# Minibinder edits against a LytTR family DNA-binding domain protein

The target was the LytTR family transcriptional regulator DNA-binding domain-containing protein from Eubacteriales.

Target sequence: MEKFAVKTKNKVYVVKFKDVVFFEKDLRKIIIHMKTGNIEFYGRFTELKPHLDERFLYCHRSYIINMDEIIVMGDGKIYVSSNDCIFFGRETYRKARKKFLRYLSKKFGKII

Starting binder sequence: NRERLERILRRYINQFIRWTRFYRYYVRRFLNGPSAEENEEAAEEEAEEAEEGGINPFTLEGIMEALRDILDLREMIRSVYREIQRL

Predicted starting complex, target first:
Amino acid sequence: MEKFAVKTKNKVYVVKFKDVVFFEKDLRKIIIHMKTGNIEFYGRFTELKPHLDERFLYCHRSYIINMDEIIVMGDGKIYVSSNDCIFFGRETYRKARKKFLRYLSKKFGKII
Amino acid sequence: NRERLERILRRYINQFIRWTRFYRYYVRRFLNGPSAEENEEAAEEEAEEAEEGGINPFTLEGIMEALRDILDLREMIRSVYREIQRL
């Protein structure tokens, strides 16, 4: 699976994984931050997660991040290709960092 | 970089305030049902969600999920504040 569909009031969007930078939860809405423009729809991460693949990092209740779009992860924060910066609590960051390093190791081999 | 951190902090605090106002609206809706409400923005989102065929989120489980989201946002605020203190 490399894409998924979402329905809004008047439209159905087909979203390619490669175009997603990150998902953001804003109360009862999910905002898809995309290279091509943002999409908002009413939904929950629990309903979204089954449609996503291993590139997506589930590091926070309010964020799901495409690890292929992370530029820098350090000092309790993540910078992504859209020039957004997301801060995390200590435990959340530690878990996210461990998952990200594992993903990079699979993708690029050893990380020094 | 103090300036950038302060902008992020203000953004998170504003988000926290907005989410708290929505949370109070959700609780009142759960307890009292649909009625005239003090949070016009939240009422507009409710109407928009209904047009999209959204599921009614005014359950105890939905309210508790919103509370957990607010608490996580509080931790994000603390994280930024601690970084500012290191300057």

All structures and binding outcomes described here were computed, not measured.

## 1. Y26P and E46D

Binder Y26 (helix 1) packed against target R28, which E46 (helix 2) only grazed. Engineered into the starting design, the first reference, these edits loosened predicted binding. Neither new residue held a steady contact, and proline, lacking a backbone NH, may have disturbed the helix.

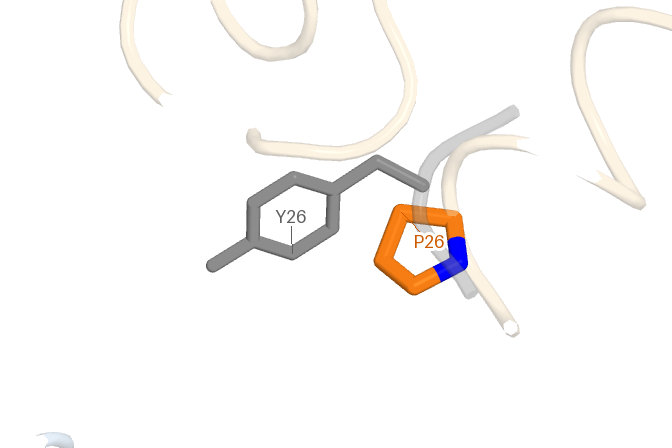
Y26P, with no target residue near enough to draw; close-ups show old side chains in gray, new ones in orange and target residues in blue. In every panel, a dashed line is a polar contact in that particular model; the text counts only contacts that most of the models share.

## 2. E52Q and D69S

Binder E52 (helix 2) lay against target T8, K9 and Y42, while D69 (helix 3) formed salt bridges with target K25 and R61. Judged against the reference, the mutant's predicted hold was looser. The pose shifted, Q52 lost contact and S69 only brushed R61, suggesting that these basic surroundings suited carboxylates.

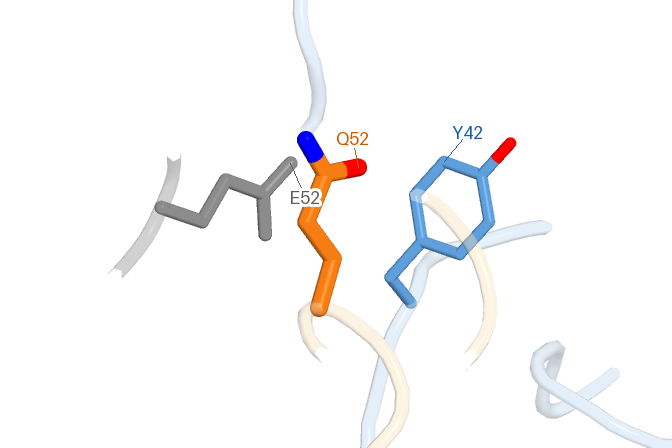
E52Q with target Y42.

## 3. R11L and E52V

Binder R11 (helix 1) had no steady partner, whereas E52 contacted target T8, K9 and Y42. The edits rendered the binder less potent in the prediction. No reliable pose emerged, so the cause remained unclear.

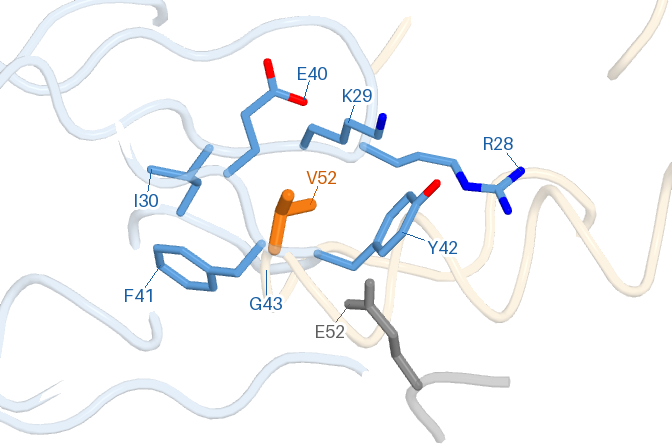
E52V, overlaid on the reference pose, with target R28, K29, I30 and E40 to G43.

## 4. F58Q and R68Q

Binder F58, in a loop, grazed target R28, and R68 (helix 3) rested on target R61 despite their like charges. Predicted affinity after the edits stood below that of the reference. Neither glutamine engaged the target, so lost packing may have outweighed any relief of repulsion.

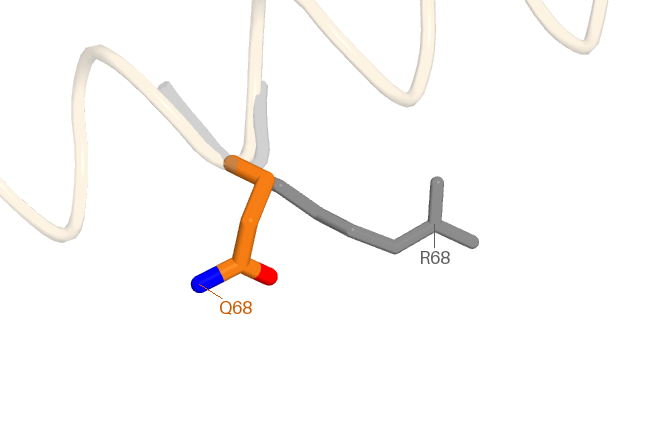
R68Q, with no target residue near enough to draw.

## 5. R4Q and W19Y

In binder helix 1, R4 packed against target Y79, and W19 lay on target D26 and L27, hydrogen-bonding to D26. Modeling suggested that the binder gained affinity, and this mutant became the reference. Q4 made no steady contact, while Y19 kept the hydrogen bond and the L27 packing. The smaller ring may have let helix 3 settle, since binder E65 and R68 gained polar contacts with target R61, but neither edit was tested alone.

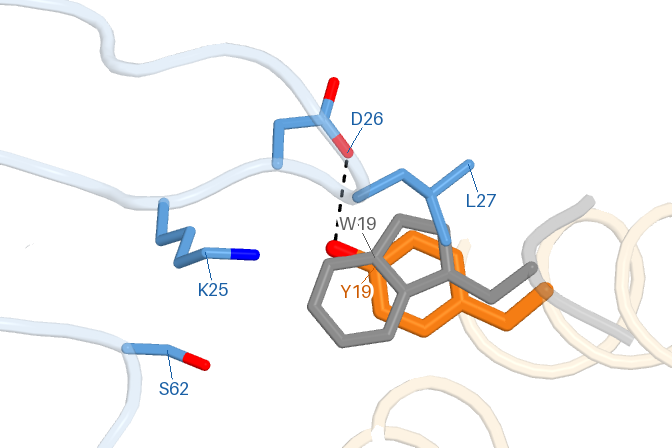
W19Y with target K25, D26, L27 and S62.

## 6. R18A and V80T

Binder R18 (helix 1) paired with target D26, and V80 (helix 3) packed against target F87. Predicted binding after these edits was greatly reduced. Both contacts vanished and the binder adopted a different pose, suggesting that the salt bridge, the nonpolar contact or both had anchored it.

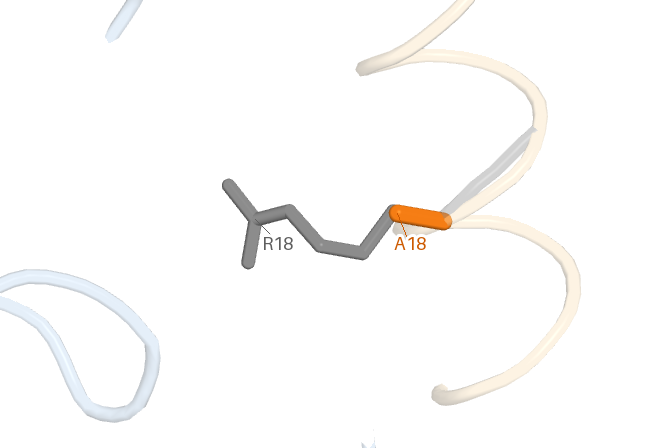
R18A, with no target residue near enough to draw.

## 7. Y12K and E83D

Binder Y12 (helix 1) hydrogen-bonded to the backbone of target F87, and E83 (helix 3) packed against that residue. Introduced into the reference, the edits sharply loosened predicted binding. K12 turned to target E24 and Y63, and D83 paired with target K77 while still touching F87. These gains apparently could not replace the backbone hydrogen bonds lost from Y12 to F87 and from binder S79 to target F88.

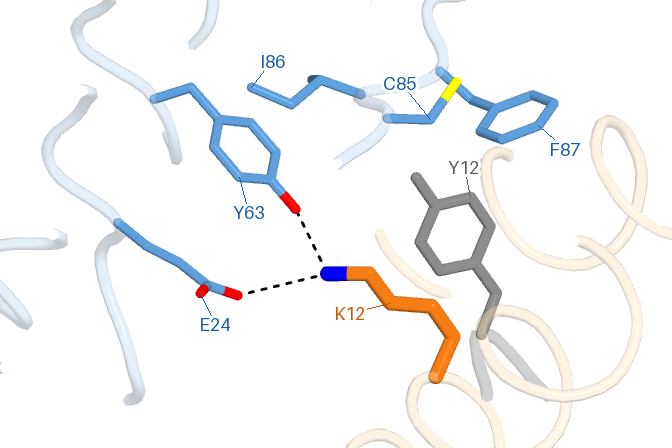
Y12K with target E24, Y63, C85, I86 and F87.

## 8. Y19R and D72T

Binder Y19 contacted target D26 and L27, while D72 (helix 3) touched target H60 and paired with R61. The mutant's modeled hold was far looser than the reference's. R19 formed a salt bridge with D26 and still lay on L27, but neutral T72 merely packed against H60 and R61. Losing either the aromatic ring or the acid could have been responsible.

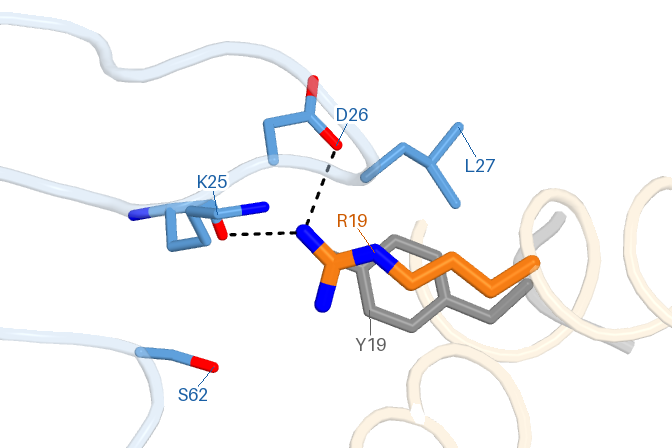
Y19R with target K25, D26, L27 and S62.

## 9. I17R and A66T

Neither binder I17 (helix 1) nor A66 (helix 3) touched the target steadily. The edits rendered the binder more potent in the prediction and were carried into the reference. R17 remained unpartnered, T66 grazed target L27, and binder Y19 regained packing on target D26. These small changes did not clearly explain the gain.

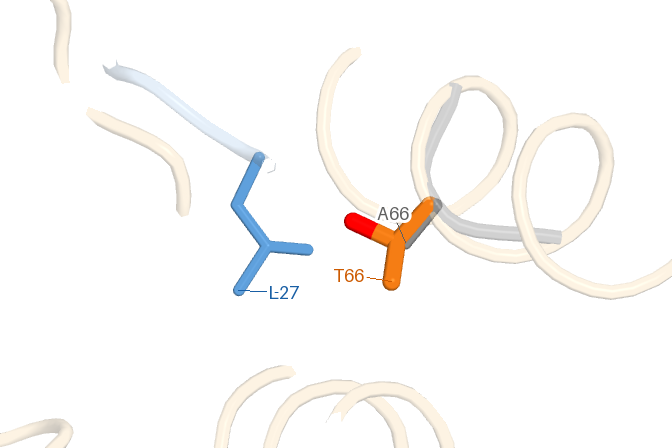
A66T with target L27.

## 10. L5M and M76N

Binder L5 (helix 1) packed against target F87, and M76 (helix 3) against target Y63. Computed affinity after the edits stood far below that of the reference. M5 preserved its contact, whereas N76 left Y63 and hydrogen-bonded to target H60. A short polar amide was probably a poor substitute for methionine beside an aromatic ring.

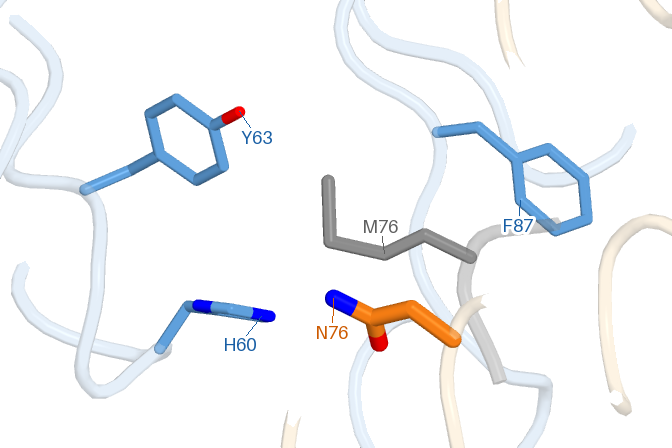
M76N with target H60, Y63 and F87.

## 11. Y12Q and D69N

Binder Y12 bonded to the target F87 backbone, and D69 paired with target K25 and R61. Modeling suggested a large loss of affinity. Q12 had no steady partner, and N69 only skimmed target L27 and R61. Asparagine kept aspartate's size without its charge, pointing to an electrostatic role, although losing Y12 may also have contributed.

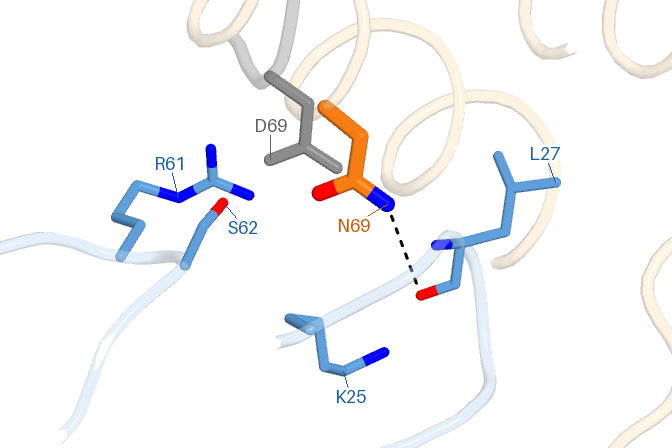
D69N with target K25, L27, R61 and S62.

## 12. E75L and R86H

In binder helix 3, E75 lightly touched target G89, and R86 lightly touched target D75. Predicted binding after these edits was reduced. Both contacts disappeared, but they had been too marginal to account clearly for the decline.

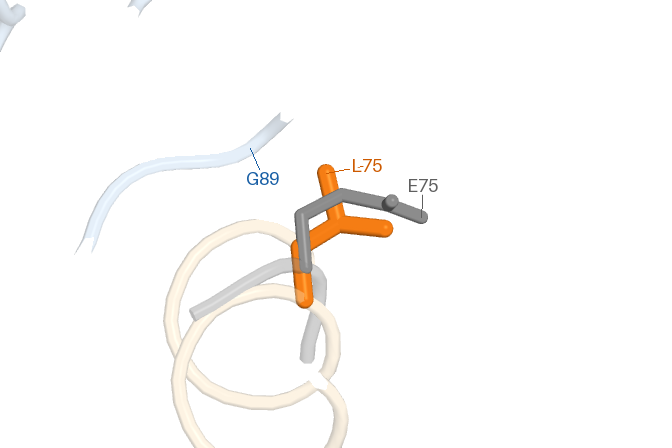
E75L with target G89.

## 13. G53N and I55L

Binder G53 (helix 2) had no steady contact, and I55, in the following loop, packed against target R44. Engineered into the reference, the edits tightened predicted binding and were retained. N53 lay on target Y42, and L55 spanned target R28, Y42, G43 and R44. Binder E46 and A50 also settled onto Y42. Broader coverage of this ring probably outweighed the salt bridges lost to target R28 and R61.

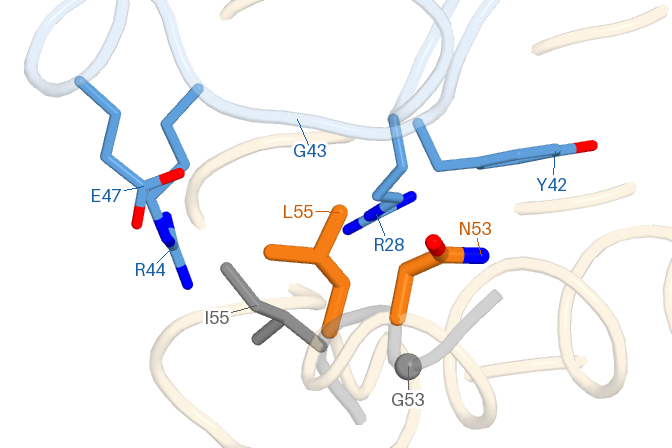
I55L and G53N with target R28, Y42, G43, R44 and E47.

## 14. R11F and E49Q

Binder R11 by now paired with target E24, and E49 (helix 2) hydrogen-bonded to and packed against target Y42. Judged against the reference, the mutant's predicted hold was much looser. Its pose was too uncertain to assign contacts, though phenylalanine could not have kept the salt bridge.

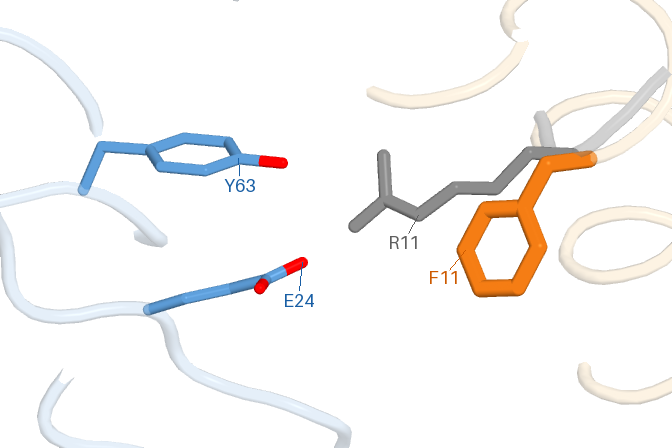
R11F, overlaid on the reference pose, with target E24 and Y63.

## 15. Y19W and N53G

These edits restored two starting residues. Binder Y19 had packed against and hydrogen-bonded to both target D26 and L27, and N53 had rested on target Y42. The reversions rendered the binder far less potent in the prediction. W19 lost the D26 packing and the bond to the L27 backbone, while G53 scarcely reached Y42, which binder E46 and A50 also left. Either patch could have accounted for the loss.

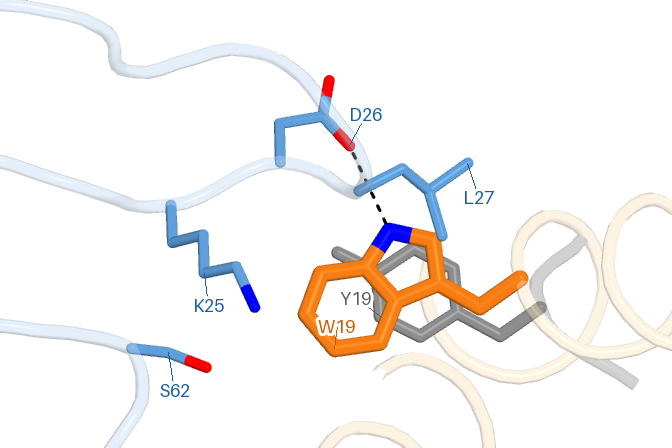
Y19W with target K25, D26, L27 and S62.

## 16. N53F and E75K

Binder N53 packed against target Y42, and E75 grazed target G89. Predicted affinity after the edits stood far below that of the reference. The pose shifted, neither new residue held contact, and binder E46 and E49 lost their packing on Y42. Phenylalanine may have been too bulky there, although the charge reversal at 75 could also have mattered.

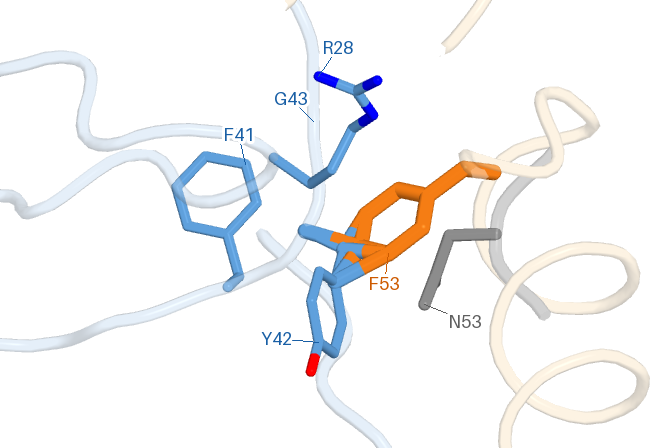
N53F with target R28, F41, Y42 and G43.

## 17. L55E and T66L

Binder L55 covered target R28, Y42, G43 and R44, and T66 now hydrogen-bonded to R28. Modeling suggested that the binder lost affinity. E55 formed salt bridges with both arginines but left Y42 and G43, and L66, lacking a hydroxyl, only brushed target L27. The new ion pairs apparently did not repay the lost packing and hydrogen bonding.

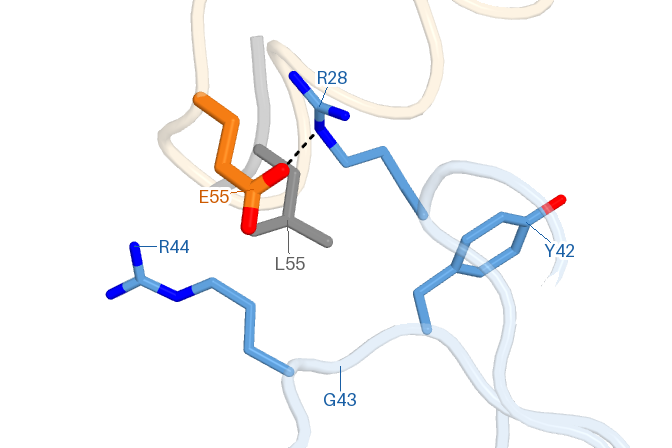
L55E with target R28, Y42, G43 and R44.

## Final design and target preferences

Mutant 13 was the best design, carrying R4Q, I17R, W19Y, G53N, I55L and A66T. Its interface was confidently modeled, and its predicted binding far exceeded that of the start.

Final binder sequence: NREQLERILRRYINQFRRYTRFYRYYVRRFLNGPSAEENEEAAEEEAEEAEENGLNPFTLEGIMETLRDILDLREMIRSVYREIQRL

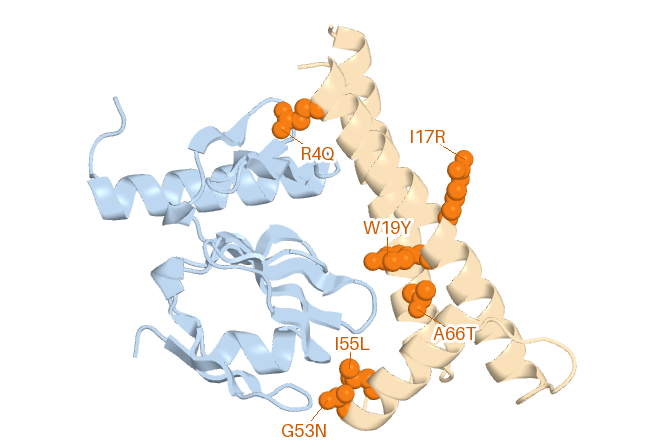
The final complex, with the target in pale blue, the binder in pale orange and side chains that differ from the start as orange spheres.

Because edits came in pairs, single-position preferences remained inferences. Around target F87 and Y63, the predictions favored nonpolar binder residues (L5, I8, M76, V80), with Y12 and S79 hydrogen-bonding to the target backbone. Target E24, D26 and L27 were best met by arginines at binder positions 11 and 18 and tyrosine at 19, and target R61 by aspartates at 69 and 72. At target Y42 and R28, the predictions favored close packing from binder E49, a compact N53 and a nonpolar L55, with a hydroxyl at 66.

The predictions disfavored neutralizing those charged positions, placing polar residues at 76 or 80, and putting glycine or a bulky ring at 53. Mutants that traded aromatic or nonpolar residues at 12, 19 or 55 for charged ones were predicted to bind more weakly, even though each gained salt bridges.